Student: The target is a VOC domain-containing protein from an Actinomycetes bacterium.

Target sequence: MSVSRQSQESLTVSARPTFREPFPILYVGDVQRSIRFYTESLGFEVSYRWPSEGETAFAFLELDPLGIAVSRRRPEHEGRDFELCLYTDDADRAAAQLREAGADEVQPPRDEPWGERRTYLRDPDGSLVHIAQSQ

Starting binder: QSEREYFEELGLSPEEQLGYRLFAIFMQAKRQGLSLAERQELVRLVRRHVRARERGEPPLSAEEMKRLRRLFDAVFGPGAADAALRR

The predicted pose of the binder on its target:
């Protein structure tokens, strides 16, 4: 009797989630100073910044193919120099498979008010990893 | 414990939430292959549209609104602007 197409399709569909477009979020004391360093010394381009007026609290810097974020350090970031962010097409599946593999889940997948579905886990050394699904 | 509960406890202002939403849109536009200029234009138009709706700031012109719909639909699919940017 033939091996069903269902068995093969199930294996390929559920093998593992894909992750893409990793970037670090650097927590810095002076965002403007960091922007000058990365743009003037390393050739990055500021592609996005927030807020649109006044002092920048967050910037995304690009030097193809690399993107990095710099963010103003706040008390909740104490002790962390950076966190890693990755995108996925399916945050629920990613979280489930990472839990099955023993990852330390800090937050299960939830819809954020800004239109992403996000989950947070710690790597084996305790570093925070953001996993985001665009919606 | 979760980072989401942490963010909710911070009580993000409408402007802070808009900042996160605009960055999410910006990154999705990058993934869909929009140029840097197009990504930045999309974010500016979305921000102005939201501020007009929520704060009474000047609305987008008819041409600007058509441009916004085209860019937004290019990123999120046909009809997405009508679903997401409606009042």
């Amino acid at each position: 009797m033939s091996v069903s197409r269902q068995s093969q399709e199930s294996l390929t569909v559920s093998a593992r989630p894909t992750f893409r477009e990793p970037f670090p979020i650097l927590y810095v004391g002076d965002v403007q100073r960091s922007i000058r360093f990365y743009t003037e010394s390393l050739g990055f381009e500021v592609s996005y910044r927030w807020p649109s007026e006044g002092e920048t609290a967050f910037a995304f810097l690009e030097l193809d193919p690399l993107g990095i974020a710099v963010s103003r350090r706040r008390p909740e970031h104490e002790g962390r120099d950076f966190e890693l962010c990755l995108y996925t097409d399916d945050a629920d599946r990613a979280a489930a498979q990472l839990r099955e593999a023993g990852a330390d889940e800090v937050q299960p997948p939830r819809d954020e008010p800004w239109g992403e579905r996000r989950t947070y886990l710690r790597d084996p050394d305790g570093s925070l990893v953001h996993i985001a699904q665009s919606q | 414990q979760s980072e989401r509960e942490y963010f909710e406890e911070l009580g993000l202002s409408p402007e802070e939430q808009l900042g996160y939403r605009l960055f999410a849109i910006f990154m999705q536009a990058k993934r869909q292959g929009l140029s840097l200029a197009e990504r930045q234009e999309l974010v500016r138009l979305v921000r102005r549209h939201v501020r007009a709706r929520e704060r009474g700031e000047p609305p987008l012109s008819a041409e600007e609104m058509k441009r916004l719909r085209r860019l937004f639909d290019a990123v999120f699919g046909p009809g997405a602007a009508d679903a997401a940017l409606r009042r």

Tutor: All structures and outcomes here are computed predictions, with no experimental confirmation.

Student: Would histidine in place of the binder's Arg31 tighten or loosen the grip?

Tutor: Tighten it, the model predicts. Arg31, in helix 2, forms a salt bridge with the target's Asp89 but also lies against its Arg20. The shorter, mostly neutral histidine gives up that bridge and stays beside Arg20, probably relieving repulsion. The binder's Lys30 also gains a salt bridge to the target's Glu21. This becomes the baseline.

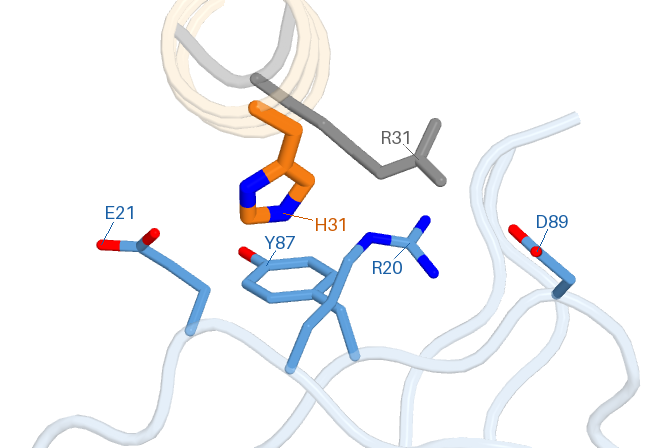
Histidine (orange) in place of the binder's Arg31 (gray), with target residues Arg20, Glu21, Tyr87 and Asp89 in blue. Each close-up shows one of several predicted models, with close polar atoms joined by dashes; a bond that most other predictions lack is treated as absent in the text.

Student: Summarise the consequence of isoleucine in place of Tyr20 with histidine in place of Phe26.

Tutor: Enhanced binding is predicted. Isoleucine rests on the target's Trp114, as tyrosine did. Histidine keeps phenylalanine's contacts with the target's Ser47 and Tyr48 and adds a hydrogen bond to the Ser47 backbone. A polar ring plausibly suits this strand, though neither mutation is isolated. Both carry forward.

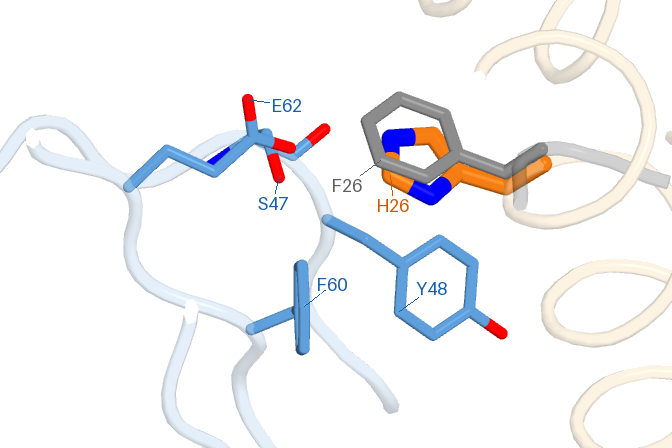
Histidine in place of Phe26, with the target's Ser47, Tyr48, Phe60 and Glu62.

Student: Is histidine in place of Gly19 with isoleucine in place of Leu36 worth synthesizing for tighter binding?

Tutor: Likely yes, as predicted binding improves. Histidine retains glycine's backbone hydrogen bond to the target's Tyr48, adds one from its side chain, and nestles among Tyr48, Trp50 and Phe58. In helix 3, leucine touched the target's Ser47, while isoleucine also reaches Glu45 and Glu62. Either could explain the gain, and both join the baseline.

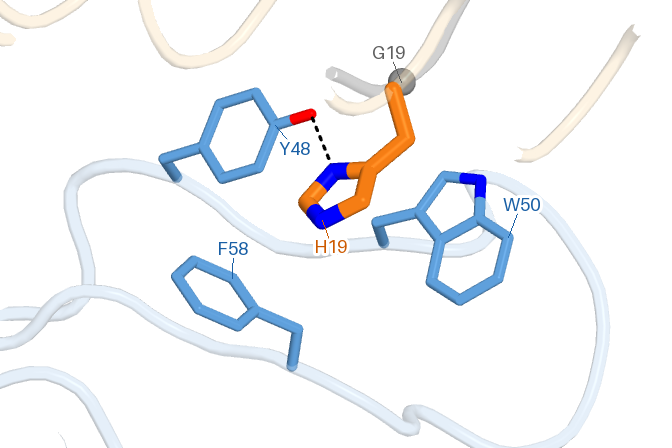
Histidine in place of Gly19, with the target's Tyr48, Trp50 and Phe58.

Student: Would methionine in place of Phe7 with serine in place of Glu8 alter the grip?

Tutor: Probably not, by the prediction. In helix 1, neither residue at position 7 holds a steady contact. Serine loses Glu8's salt bridge to the target's Arg110, suggesting that bridge contributes little. The baseline stays.

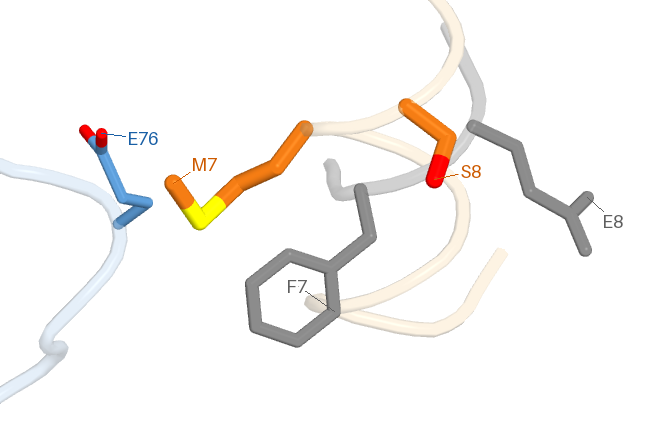
Methionine in place of Phe7 and serine in place of Glu8, near the target's Glu76, with the old binder overlaid on the new pose.

Student: What follows from phenylalanine in place of Tyr6 with lysine in place of His26?

Tutor: Reduced binding is expected. Position 6 loses touch with the target's Glu76. Lysine stays against the target's Tyr48 and Phe60 and gains a salt bridge to Glu62, but forfeits histidine's hydrogen bonds to the Ser47 backbone and side chain. That may be a poor trade, though either mutation could be responsible.

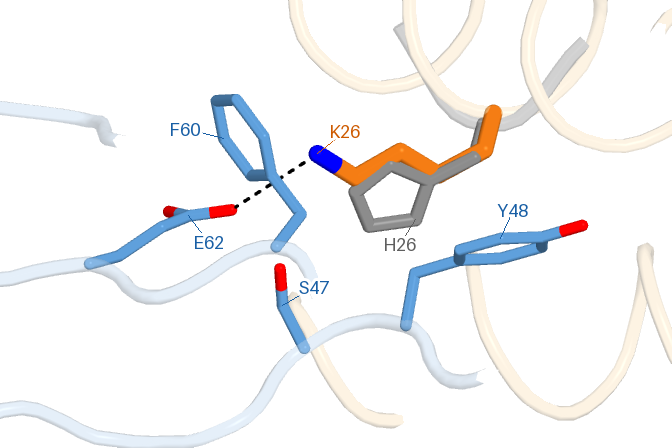
Lysine in place of His26, with the target's Ser47, Tyr48, Phe60 and Glu62.

Student: Is glutamine in place of Glu8 worth making?

Tutor: Probably not, since predicted binding looks unchanged. Removing the charge breaks the salt bridge to the target's Arg110, which the binder's Tyr6 now touches. Again the bridge appears dispensable.

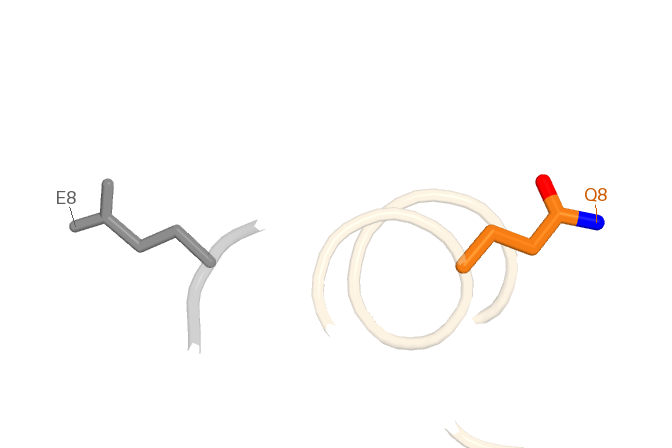
Glutamine in place of Glu8, with the old binder overlaid and no target residue close enough to draw.

Student: Would methionine in place of Leu22 with phenylalanine in place of Met27 tighten or loosen the grip?

Tutor: Loosen it, in the model. Position 22 still meets the target's Tyr48, and position 27 its Glu21, Phe23, Phe60 and Tyr87. Elsewhere contacts shift, with the binder's Ile36 leaving the target's Glu62 and its Arg47 leaving Ser52. A rigid ring may fit less well than flexible methionine, but the contacts don't settle it.

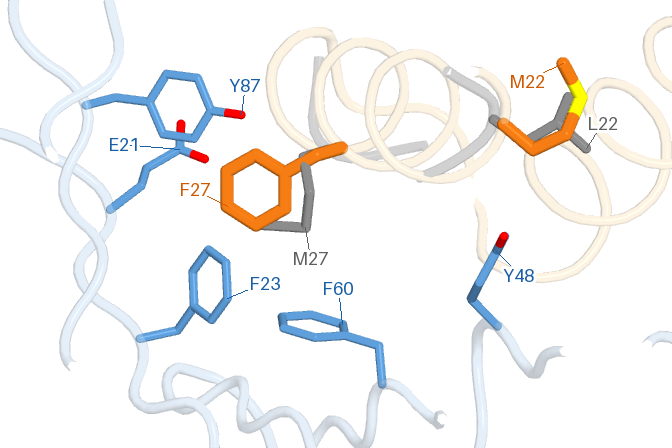
Methionine in place of Leu22 and phenylalanine in place of Met27, with the target's Glu21, Phe23, Tyr48, Phe60 and Tyr87.

Student: Summarise the effect of glycine in place of His19 with tyrosine in place of Ile20.

Tutor: Essentially unaltered binding is predicted. Both are the starting residues. Glycine loses histidine's ring contacts but keeps the backbone bond to the target's Tyr48, and tyrosine still meets Trp114. This hints that the earlier gains owe more to the binder's His26 and Ile36, although these two reversions could offset each other. The baseline keeps His19 and Ile20.

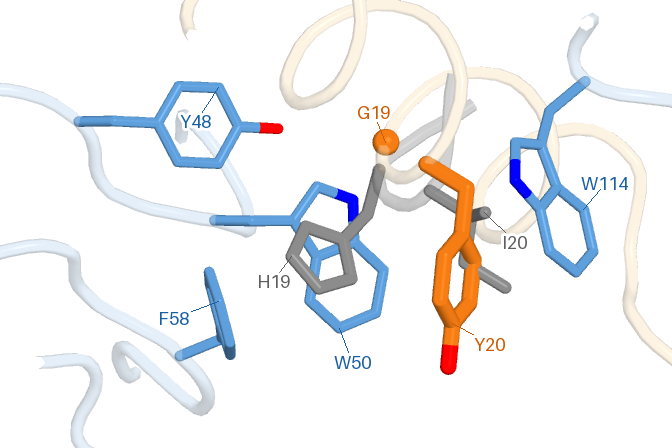
Glycine in place of His19 and tyrosine in place of Ile20, with the target's Tyr48, Trp50, Phe58 and Trp114.

Student: Should I synthesize tyrosine in place of Glu15 with leucine in place of Phe76?

Tutor: No, it is predicted to bind worse. Position 15 only grazes the target's Trp50 either way, and position 76, in helix 4, loses a faint contact with Ser134. The binder's Met27 and Lys30 also lie less closely against the target's Glu21. These small changes don't clearly explain the decline.

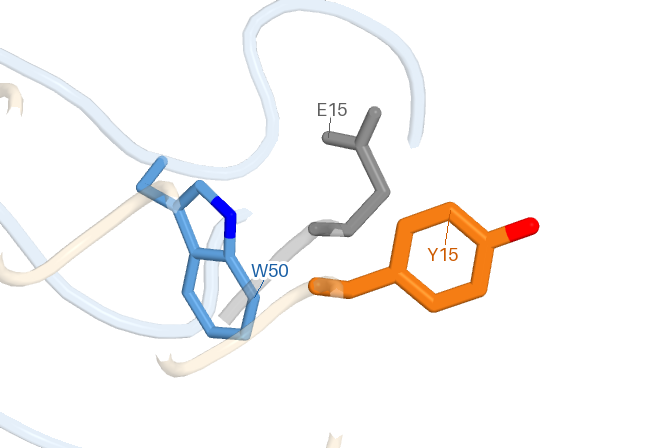
Tyrosine in place of Glu15, beside the target's Trp50.

Student: What would alanine in place of the binder's Phe23 do to the grip?

Tutor: Loosen it, according to the prediction. This helix 2 ring sits in an aromatic pocket formed by the target's own Phe23, Tyr48, Phe58 and Phe60. Alanine reaches only Tyr48, presumably leaving that hydrophobic space unfilled.

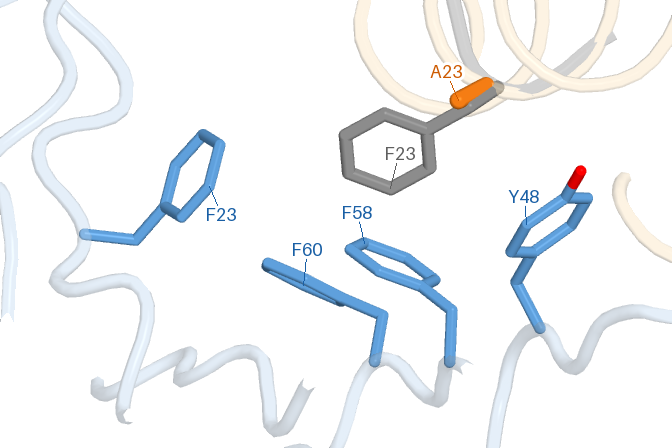
Alanine in place of the binder's Phe23, with the target's Phe23, Tyr48, Phe58 and Phe60.

Student: What is the consequence of proline in place of Arg21 with phenylalanine in place of His26?

Tutor: Reduced binding, as modelled. Proline lies against the target's Trp114, which arginine only brushed, but it may distort helix 2, and the binder's Leu22 loses the target's Tyr48. Phenylalanine gives up the hydrogen bonds to the target's Ser47 and the contact with Phe60. Either mutation could account for the loss.

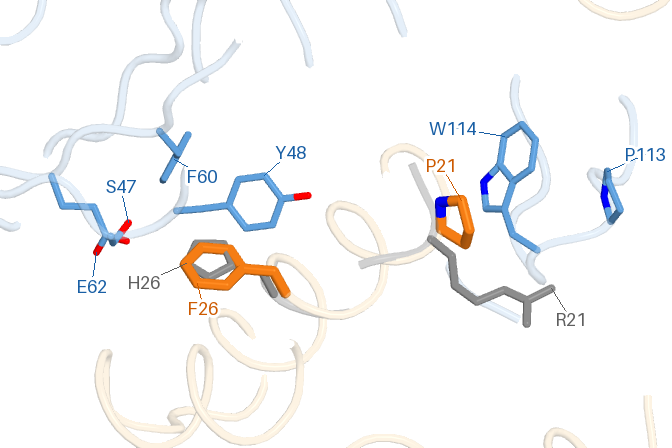
Proline in place of Arg21 and phenylalanine in place of His26, with the target's Ser47, Tyr48, Phe60 and Trp114.

Student: Is isoleucine in place of His19 worth synthesizing?

Tutor: No, weaker binding is expected. The backbone bond to the target's Tyr48 and the contact with Trp50 survive, but the ring's contacts with Tyr48 and Phe58 go. The binder's Glu16 also leaves Trp50. Since glycine was tolerated alongside Tyr20, the trouble may be an awkwardly branched side chain more than the missing ring.

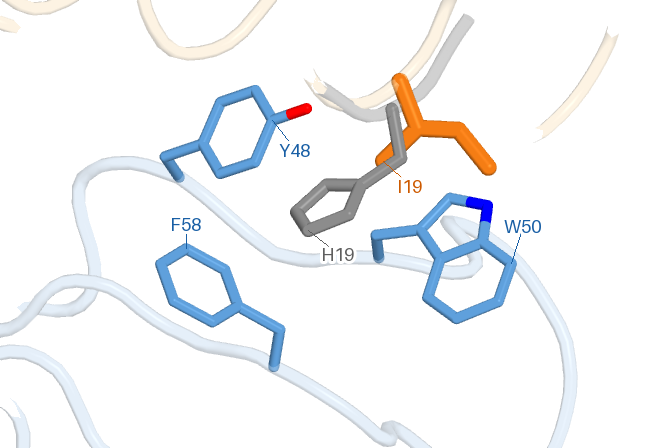
Isoleucine in place of His19, with the target's Tyr48, Trp50 and Phe58.

Student: Would serine in place of Tyr6 with glutamine in place of Arg21 tighten or loosen the grip?

Tutor: Neither, the model suggests. Serine abandons the target's Glu76 and just skims Pro113, while glutamine settles closer to Trp114 than arginine did. Tyr6 seems replaceable, which points tentatively to Lys26 as the problem in the earlier Phe6 variant.

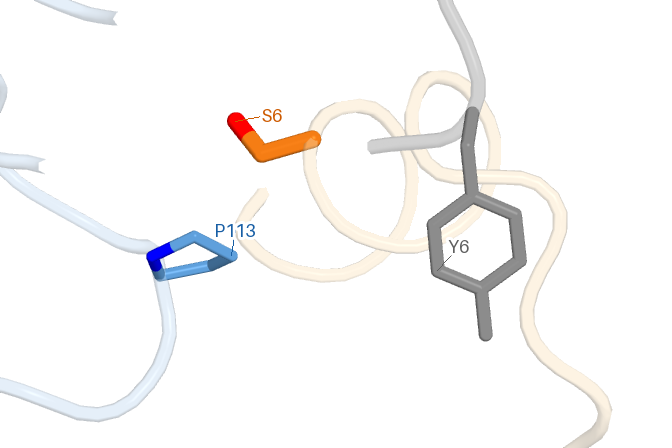
Serine in place of Tyr6, near the target's Pro113, with the old binder overlaid.

Student: Summarise the consequence of phenylalanine in place of Arg39.

Tutor: Greatly reduced binding is predicted. Arg39, in helix 3, forms a salt bridge with the target's Glu62, whereas uncharged phenylalanine makes only a glancing contact with Ser47. The binder also loses His26's bond to the target's Ser47 backbone and Lys30's bridge to Glu21. Arginine thus appears to anchor a wider polar network.

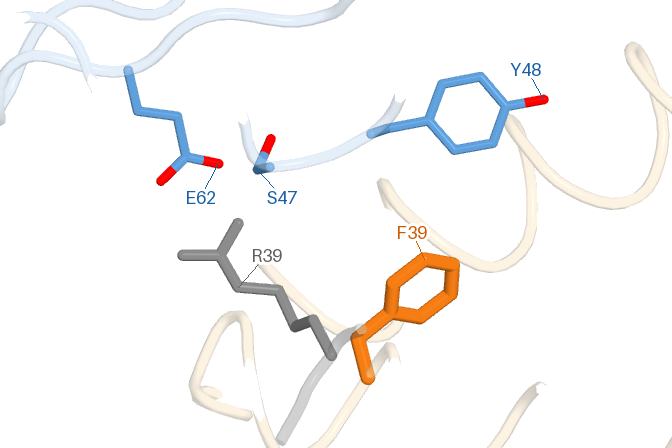
Phenylalanine in place of Arg39, with the target's Ser47, Tyr48 and Glu62.

Student: Is threonine in place of Glu3 with tryptophan in place of Phe23 worth making?

Tutor: No, it is computed to bind worse. Threonine removes a negative charge near the target's Glu83 and touches Pro113, which seems harmless. Tryptophan meets the same aromatic residues as phenylalanine, but the binder's His26 loses the target's Phe60, and its Met27 and Lys30 ease away from Glu21. The larger ring may displace helix 2, though it isn't tested alone.

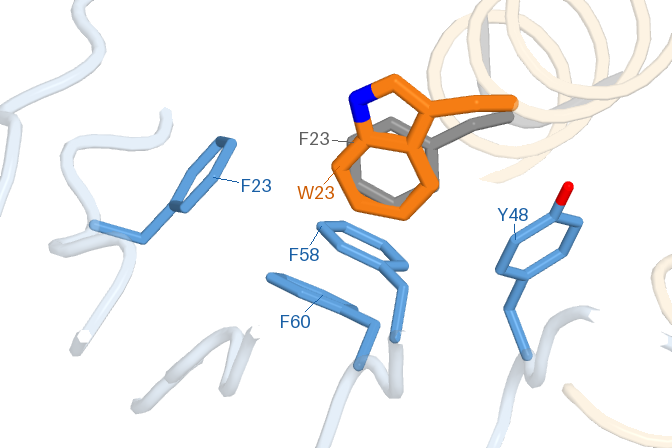
Tryptophan in place of the binder's Phe23, with the target's Phe23, Tyr48, Phe58 and Phe60.

Student: Would tyrosine in place of both Phe7 and Phe23 tighten or loosen the grip?

Tutor: The prediction is a looser grip. Tyr7 reaches the target's Pro113 and Trp114, where phenylalanine had no steady contact. Tyr23 keeps the target's Tyr48, Phe58 and Phe60 but loses its Phe23. A hydroxyl may be unwelcome in that nonpolar pocket, although the two mutations aren't separated.

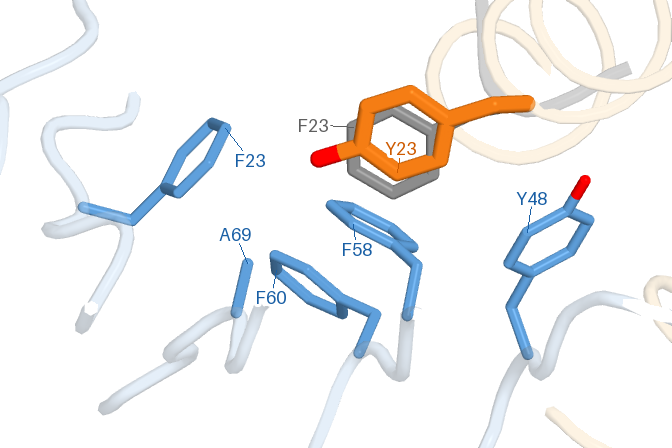
Tyrosine in place of the binder's Phe23, with the target's Phe23, Tyr48, Phe58, Phe60 and Ala69.

Student: What follows from tryptophan in place of Phe7?

Tutor: Predicted binding is about the same. The larger ring reaches the target's Trp114, unlike phenylalanine, but this extra contact from helix 1 apparently adds little. The baseline stays.

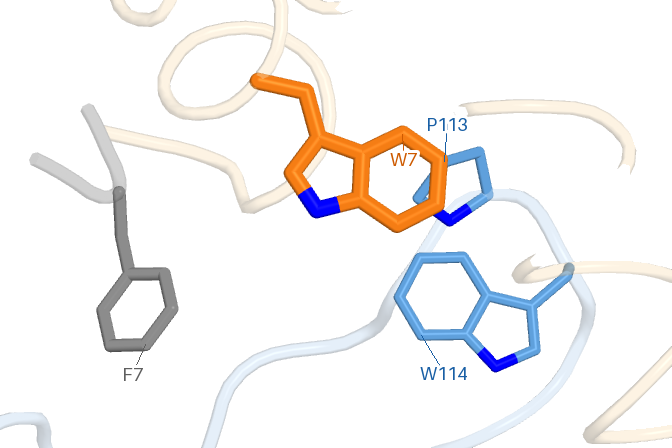
Tryptophan in place of Phe7, near the target's Pro113 and Trp114, with the old binder overlaid.

Student: Which design comes out best?

Tutor: The baseline carrying His19, Ile20, His26, His31 and Ile36. It is predicted to bind far better than the start, with a confidently modelled interface.

Final binder: QSEREYFEELGLSPEEQLHIRLFAIHMQAKHQGLSIAERQELVRLVRRHVRARERGEPPLSAEEMKRLRRLFDAVFGPGAADAALRR

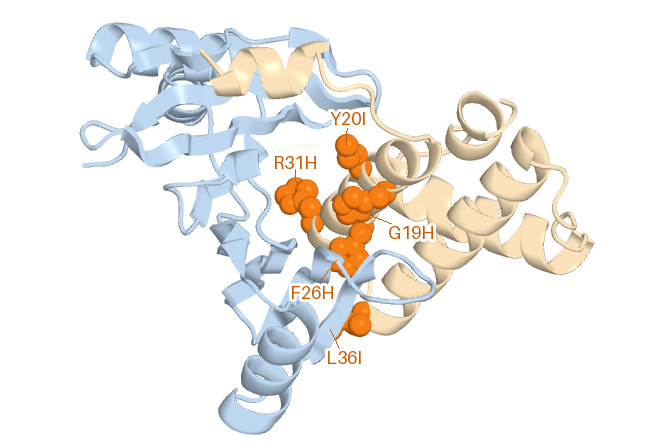
The final complex, with the target pale blue, the binder pale orange and side chains that differ from the start as orange spheres.

Student: What does this target want from a binder?

Tutor: The predictions favor an interface carried by helices 2 and 3. They prefer phenylalanine at binder position 23 to fill the aromatic pocket, arginine at 39 to pair with the target's Glu62, and histidine over arginine at 31, beside the target's Arg20. Evidence from paired mutations also favors histidine at 26 for hydrogen bonding to the target's Ser47, flexible methionine at 27 and isoleucine at 36. Position 19 accepts histidine or, apparently, glycine, and helix 1 tolerates several substitutions.

They argue against removing the charge at 39 with phenylalanine, shrinking the side chain at 23 and putting isoleucine at 19. Less certainly, they disfavor larger or more polar rings at 23, lysine or phenylalanine at 26, and proline within helix 2.